Interviewer: The target is a thioredoxin domain-containing protein: MKNLSIALLLVLFAFTAKSQSADERGYIVKVGDQAPDNFELVLANGQKTSLKQLRGKVVILQFTASWCSVCRTEMPHLESDVWKAYQNKNVVLIGVDRDEPLAKVQKFHEDMKITYPLALDPGADIFGLFADKKSGVTRNVVIDQNGKIAYLTRLYDTNEFNQMLKAIDGLVKNPVAASE

The starting nanobody, numbered sequentially along its chain, is: EVQLVESGGGLVQAGGSLRLFCAASGFTFGDSAMAWLRQAPGKRREWVAYIIQGSIANYADSVRDRFTISRDNAKNTVSLQMNSLKPEDTAIYFCAAEEKPNFGKKLRIEDLDHWGQGTQVTVSS

Co-folded model of the target and the binder:
Amino acid sequence: MKNLSIALLLVLFAFTAKSQSADERGYIVKVGDQAPDNFELVLANGQKTSLKQLRGKVVILQFTASWCSVCRTEMPHLESDVWKAYQNKNVVLIGVDRDEPLAKVQKFHEDMKITYPLALDPGADIFGLFADKKSGVTRNVVIDQNGKIAYLTRLYDTNEFNQMLKAIDGLVKNPVAASE
Amino acid sequence: EVQLVESGGGLVQAGGSLRLFCAASGFTFGDSAMAWLRQAPGKRREWVAYIIQGSIANYADSVRDRFTISRDNAKNTVSLQMNSLKPEDTAIYFCAAEEKPNFGKKLRIEDLDHWGQGTQVTVSS
Repeated sequence: MKNLSIALLLVLFAFTAKSQSADERGYIVKVGDQAPDNFELVLANGQKTSLKQLRGKVVILQFTASWCSVCRTEMPHLESDVWKAYQNKNVVLIGVDRDEPLAKVQKFHEDMKITYPLALDPGADIFGLFADKKSGVTRNVVIDQNGKIAYLTRLYDTNEFNQMLKAIDGLVKNPVAASE
Repeated sequence: EVQLVESGGGLVQAGGSLRLFCAASGFTFGDSAMAWLRQAPGKRREWVAYIIQGSIANYADSVRDRFTISRDNAKNTVSLQMNSLKPEDTAIYFCAAEEKPNFGKKLRIEDLDHWGQGTQVTVSS
């Protein structure tokens, strides 16, 4: 009798775990996770970096592509309200351009008149660490000073964008200590 | 008026270390790309390292493991820590800046707006 009850509970937990592996927004990561970081950020300007090298800073990864109209609407606000607003505050914004060749990414950067860097993502391999590859771009992932995900956005909703700005500001004003 | 003033150059034995400093004034330092370049006798000026806002750095392949560029935006300084120096590192080292860099394309030497006078680094064998 007790063994049958335990088996039923395990089955229920398995179902709930499957339903939460990719959320309704297509994310496979969640706030509080250590961000996937086993990859290099190859920037369209010839620079290379990584999330590991950026520890101690607040990092925002913008998942984008040149064909994304919602991204094009959002990017001027990322330029002004994140990149420029937090210069010299240990905040780094990098756009991760889904599966586009270098020349197209450089053209996209030029057309958008932004000054923050874009990174190459051949095969959407970086994107696929954060969200289901069947899902769309237009995402921001806010990563704290210790590499932990602090906030996630989907599409460009001004209330959610403003909440992201508040999350960034809170991390800048009260930096996460290395030791708990 | 814009000024970039290098210091810290000198004579050092192979395997040794030097730290170069560049003090900047006359422009908005926090928006800029800051760079170190070098020129050996009879050679063209070449990139050593550069650093953009957010402290994202890039290095020439020949120095990547041995040199570290850093910036202090509160003091308007950029520095170059040079370790494991080799005779081929002998050159005049220049601090340079691009006030309004475009990070969508490769930085070019001809796009640098301001230059220091240079500081000599000599590495003896």

Designer: Every structure here, and every gain, loss or tie, is computed rather than measured.

Interviewer: The binder's Gln53 rests against the target's Trp83 and Gln87, while its Asn58 touches Gln47 and hydrogen-bonds to the Gly46 backbone. How does Q53P/N58S affect affinity?

Designer: Predicted affinity increases greatly, making this design the incumbent, our best so far. Pro53 keeps the Trp83 contact, Ser58 hydrogen-bonds to Gln47, and the binder's Gly104 backbone gains a hydrogen bond to target Gln106. Proline may steady the CDR2 loop, but neither substitution can take the credit alone.

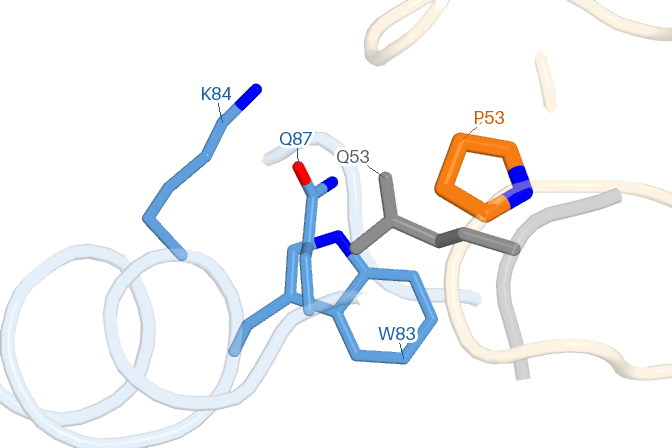
Q53P beside target Trp83, Lys84 and Gln87, with the old side chain gray, the new one orange and target residues blue. Here and below, any dashes link polar atoms that lie close in one sampled model; the text follows the consensus of the predictions, so the two can differ.

Interviewer: Binder Ile56 nestles against target Thr49, Val92 and Ile94, and both its backbone and Ser58 hydrogen-bond to target Gln47. Does I56F/S58N reduce affinity?

Designer: Yes, a reduction is predicted. Phe56 lies against target Leu43, Thr49 and Leu54, while Asn58 touches Gln47 and bonds to the Lys48 backbone. Contacts shift elsewhere too, and binder Asp31 loses its salt bridge to target Lys84. The larger ring may force the binder to sit differently.

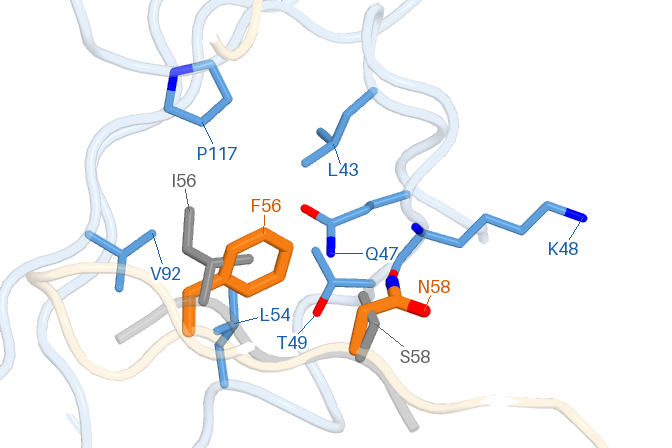
I56F/S58N among target Leu43, Gln47, Lys48, Thr49 and Leu54.

Interviewer: Besides Ile56, binder Tyr50 meets target Gln47, while Ser55 and Leu107 graze target Lys57 and Asn45, respectively. Would swapping the incumbent for Y50F/S55T/I56V/L107H improve our hit?

Designer: No, it is a large predicted setback, with no reliable placement on the target. Valine may underfill the hydrophobic patch that isoleucine covers, but any of the four substitutions could contribute.

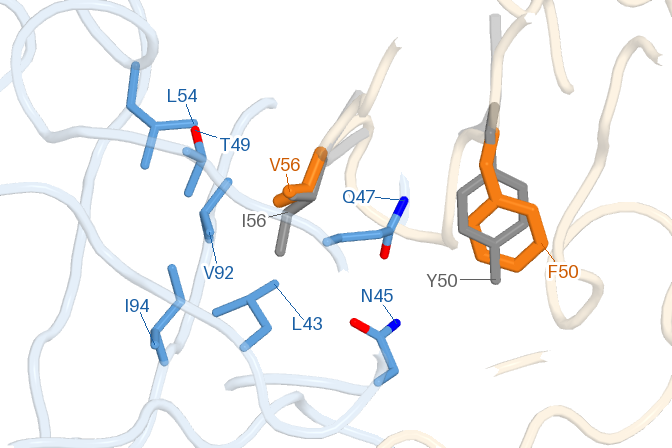
I56V and Y50F near target Gln47, Thr49, Val92 and Ile94.

Interviewer: In CDR3, Phe103 only skims target Ala44, Asn45, His109 and Thr115. Is F103L expected to increase affinity?

Designer: Yes, an increase is expected, and this becomes the incumbent. Leu103 settles against target Pro117 and forms a backbone-to-backbone hydrogen bond with Asn45. A smaller, more flexible hydrophobic side chain probably fits where the flat ring sits poorly.

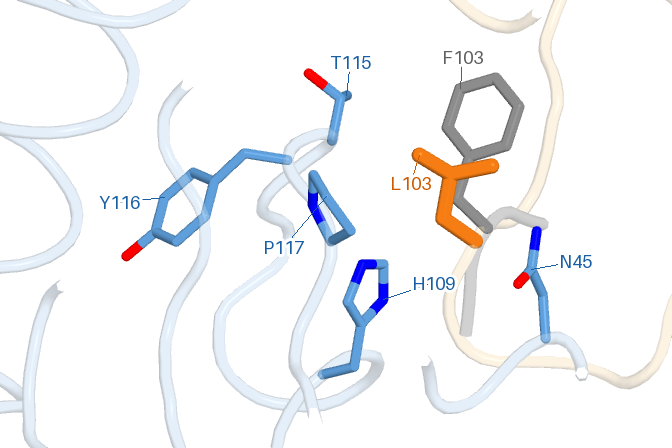
F103L with target Asn45, His109, Thr115 and Pro117.

Interviewer: Ile56 still covers target Thr49, Val92 and Ile94, and binder Leu107 now shares a backbone hydrogen bond with target Asn45. Would I56S/L107Y tighten or loosen the grip?

Designer: It loosens the modelled grip sharply, leaving the binding geometry uncertain. Small, polar serine would be a poor match for that hydrophobic patch, though the tyrosine may also matter.

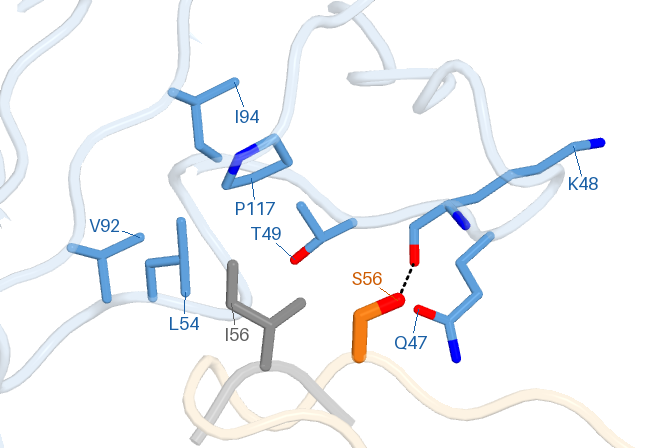
I56S near target Gln47, Thr49, Val92 and Ile94.

Interviewer: Binder Ser55 brushes target Lys57, and Lys106 brushes target Ala44, Asn45 and Gln106. Leu107 has that backbone bond, while binder Glu98 has no lasting contact. What does S55G/E98I/K106A/L107F do to affinity?

Designer: Computed affinity increases, so all four substitutions carry forward. Gly55 still grazes Lys57, Ala106 and Phe107 only skim Asn45, and Ile98 finds no steady partner. These contacts don't explain the gain.

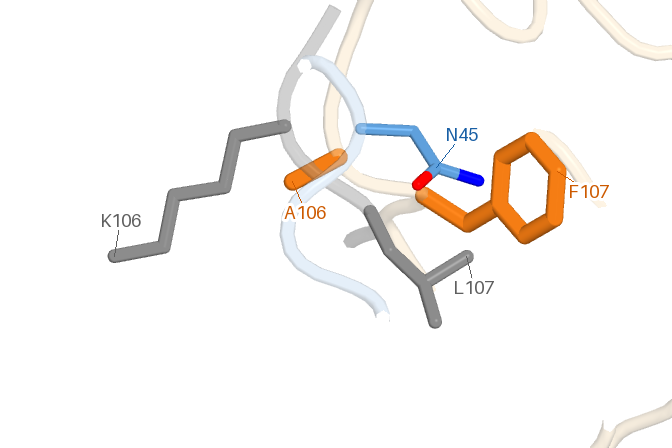
K106A and L107F beside target Asn45.

Interviewer: With Gly55 just reaching target Lys57, does G55L reduce affinity?

Designer: Yes, it lowers predicted affinity, although Leu55 now leans on Lys57. This part of CDR2 may need a small residue, or glycine's backbone freedom, more than extra contact.

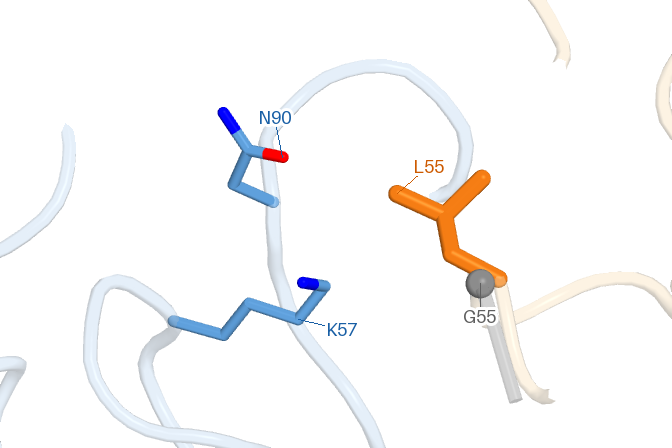
G55L with target Lys57 and Asn90.

Interviewer: In CDR1, the Gly30 backbone bonds to target Gln87. Ile56 now sits against target Leu43, Gln47 and Thr49, retaining its backbone bond. Would G30A/I56Y improve on the incumbent?

Designer: No, the prediction is a severe setback, and no trustworthy complex emerges. As with phenylalanine, an aromatic ring may be too bulky at 56, although the alanine's effect can't be separated out.

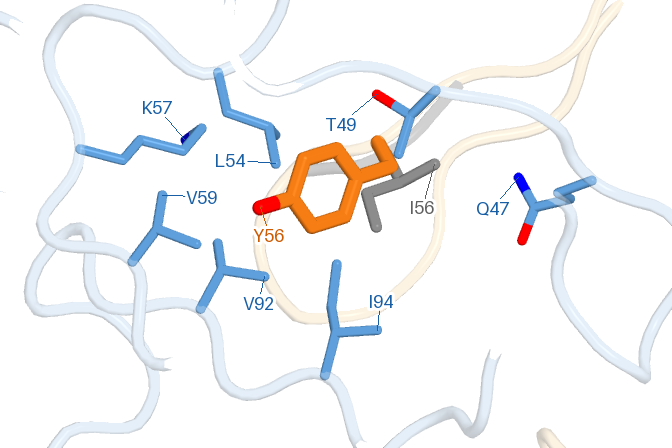
I56Y laid onto the earlier design's pose, near target Gln47, Thr49, Leu54 and Val92.

Interviewer: Binder Leu103 rests on target Pro117. Is L103P expected to increase affinity?

Designer: No, a decrease is expected. Pro103 meets target His109 and Thr115 instead, and binder Pro53 loses its contact with target Trp83. Proline probably lacks leucine's reach, and its ring may reshape CDR3.

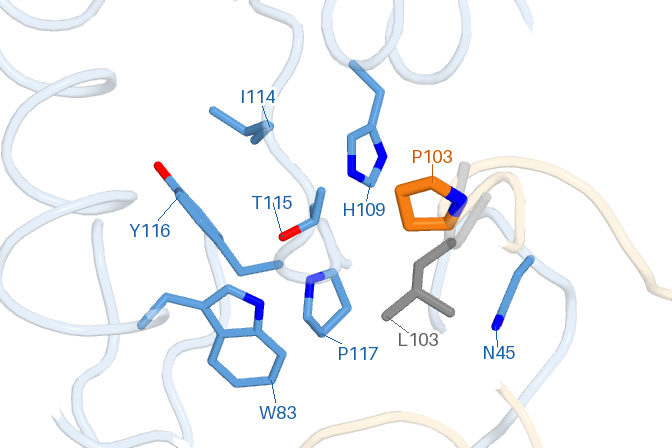
L103P among target Trp83, His109, Thr115 and Pro117.

Interviewer: Binder Ala106 makes only glancing contact with target Asn45. Would A106I tighten or loosen the grip?

Designer: Likely neither: predicted binding is about the same, so the incumbent keeps alanine. Ile106 makes fuller contact with Asn45, but a hydrophobic group probably gains little against that polar residue.

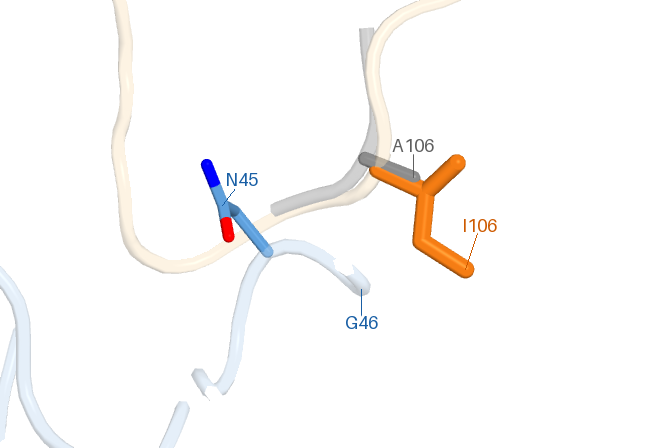
A106I beside target Asn45 and Gly46.

Interviewer: Ile56 contacts target Leu43, Gln47 and Thr49, and Leu103 contacts Pro117. Binder Lys105 skims target Ala44, Asn45 and Gln106, while binder Arg108 has no stable partner. How does I56F/L103G/K105R/R108K affect affinity?

Designer: Predicted affinity falls steeply, with no dependable pose to inspect. The lysine and arginine exchanges preserve charge, so crowding at 56 and lost packing at 103 are the likelier causes, though neither is isolated.

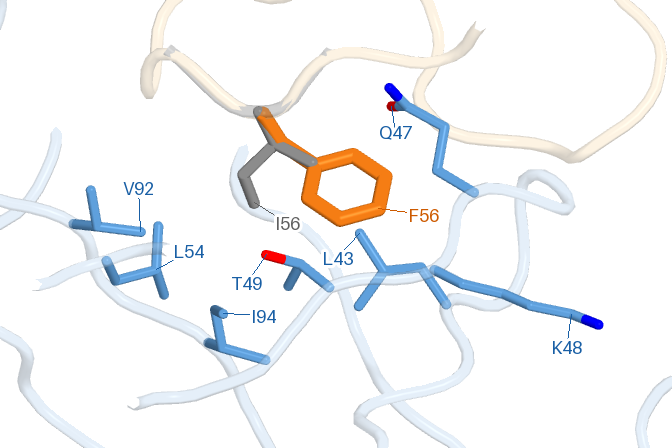
I56F laid onto the earlier design's pose, near target Leu43, Gln47, Thr49 and Val92.

Interviewer: Binder Gly30 holds target Gln87 through its backbone. Does G30Y reduce affinity?

Designer: No, computed affinity stays roughly level, and the incumbent stands. Tyr30 keeps the bond and adds contact with target Gln87 and Asn88. A backbone interaction needs no particular side chain, which may explain the tolerance.

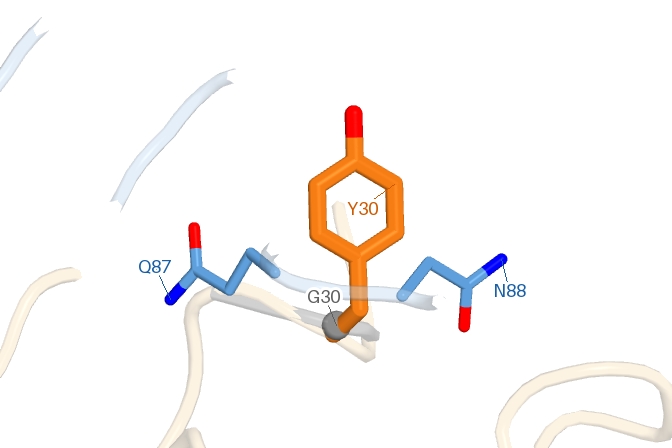
G30Y with target Gln87 and Asn88.

Interviewer: Binder Pro53 lies against target Trp83. Would switching to P53E improve our hit?

Designer: No, it is a predicted setback. Yet Glu53 touches Trp83, hydrogen-bonds to target Gln87 and forms a salt bridge with Lys84. Those additions may not repay the cost of stripping water from a charge and giving up proline's rigidity.

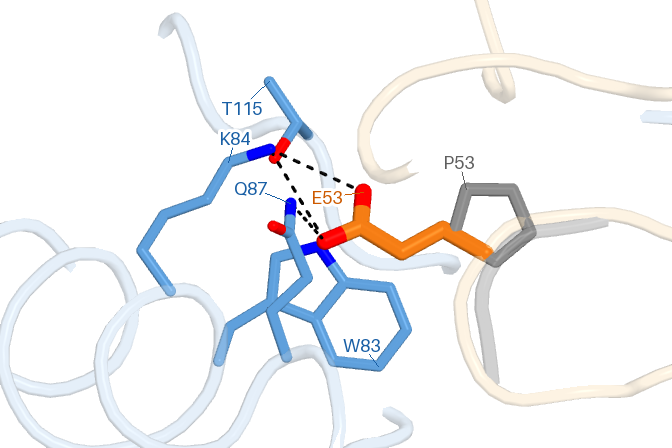
P53E beside target Trp83, Lys84 and Gln87.

Interviewer: The binder's Gly104 backbone bonds to target Gln106. Should we expect G104P to increase affinity?

Designer: No, a large decrease is expected. Pro104 keeps the bond and presses against target Gln106 and His109, but Pro53 comes away from target Trp83. CDR3 may need a backbone shape that glycine allows and proline forbids.

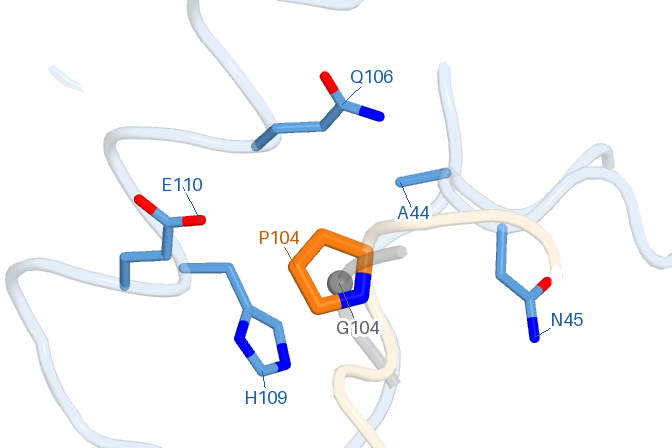
G104P near target Asn45, Gln106 and His109.

Interviewer: Binder Asp31 forms a salt bridge with target Lys84, and Ile56 covers target Leu43, Gln47 and Thr49. Would D31T/I56L tighten or loosen the grip?

Designer: The predicted grip loosens greatly. Thr31 touches target Gln87 but has no charge to offer Lys84. Leu56 loses Leu43, and binder Ser58 loses its bond to Gln47. Both the charge pair and isoleucine's branching pattern may matter.

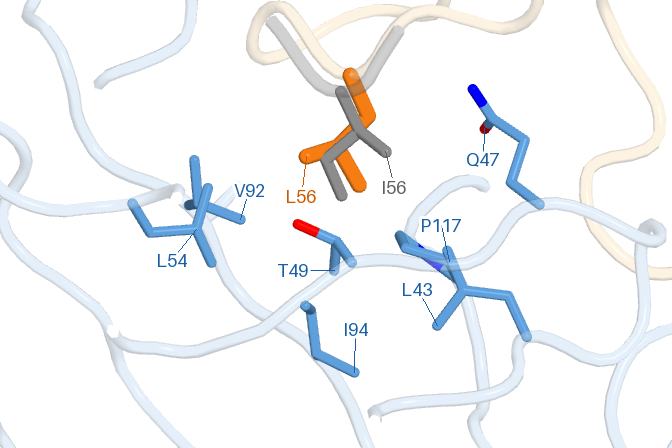
I56L among target Leu43, Gln47, Thr49 and Val92.

Interviewer: Ser58 hydrogen-bonds to target Gln47, and Ala106 grazes target Asn45. What is the effect of S58L/A106P?

Designer: Modelled affinity drops sharply. Leu58 rests on Gln47, Pro106 on Asn45, and Leu103 gains contact with target Tyr116. Leucine's side chain cannot replace serine's hydrogen bond, and proline may strain CDR3; either could outweigh the added packing.

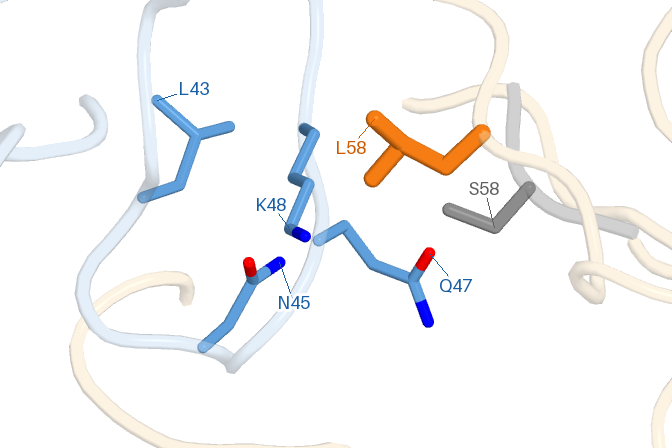
S58L with target Leu43, Asn45, Gln47 and Lys48.

Interviewer: Binder Tyr50 and Ile52 both lean on target Gln47. Does Y50N/I52V reduce affinity?

Designer: Yes, it is predicted to. Asn50 hydrogen-bonds to Gln47, Val52 still touches it, and Ser58 now packs against it too. The smaller side chains probably enclose that glutamine less well.

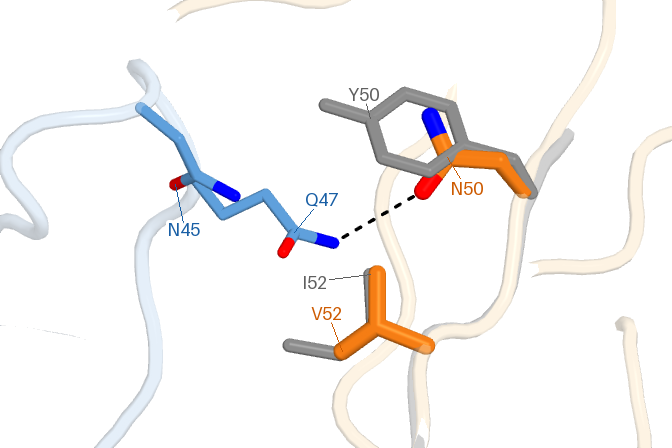
Y50N/I52V beside target Asn45 and Gln47.

Interviewer: With Tyr50 on target Gln47 and Leu103 on target Pro117, would Y50H/L103N improve on the incumbent?

Designer: No, computed binding weakens. His50 still meets Gln47, while Asn103 trades Pro117 for hydrogen bonds to target Asn45 and the Thr115 backbone. Gly104 loses its bond to target Gln106. Polar contacts may be a poor replacement for leucine's packing, though histidine could share the blame.

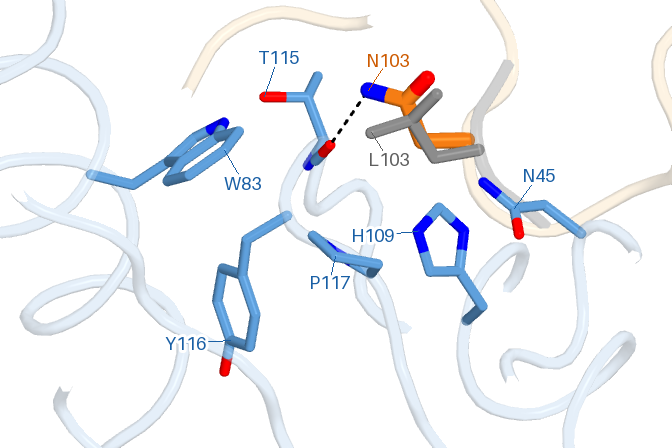
L103N near target Asn45, Thr115 and Pro117.

Interviewer: Which design comes out best overall?

Designer: The one carrying Q53P/S55G/N58S/E98I/F103L/K106A/L107F. It has a confidently modelled interface and is predicted to bind far better than the start: EVQLVESGGGLVQAGGSLRLFCAASGFTFGDSAMAWLRQAPGKRREWVAYIIPGGIASYADSVRDRFTISRDNAKNTVSLQMNSLKPEDTAIYFCAAIEKPNLGKAFRIEDLDHWGQGTQVTVSS

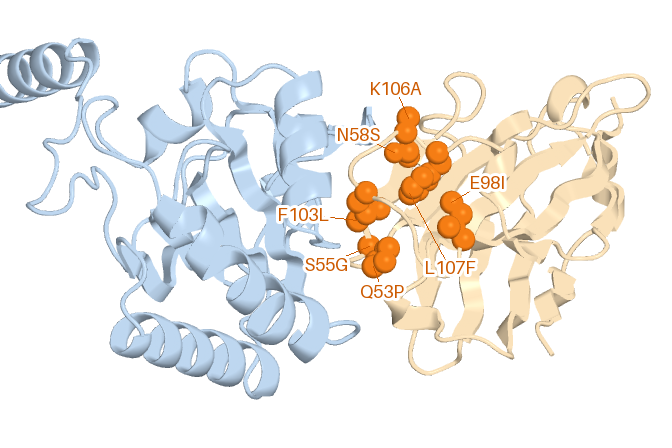
The whole final complex, with the target pale blue, the binder pale orange and side chains that differ from the start as orange spheres.

Interviewer: What does this target want from a binder?

Designer: The predictions favor a CDR2 fitted closely around target Gln47, with Tyr50 and Ile52 supplying bulk and Ser58 a small hydrogen-bonding group. Ile56 adds hydrophobic contact with target Leu43 and Thr49; every design replacing it fares worse, though always alongside other substitutions. They also favor rigid Pro53 against target Trp83, and glycine over leucine at binder position 55.

In CDR3, they favor aliphatic Leu103 on target Pro117 and flexible Gly104 bonding to target Gln106. The binder's acidic Asp31 pairs with target Lys84, while its Gly30 and Gly54 backbones and framework Asn73 hydrogen-bond to target Gln87, Lys57 and Asn88, respectively.

Binder positions 30 and 106 accept more bulk without clear benefit. The predictions argue against aromatic or smaller residues at 56, glutamate at 53 and proline at 103 or 104, and against adding contacts at the expense of those already in place.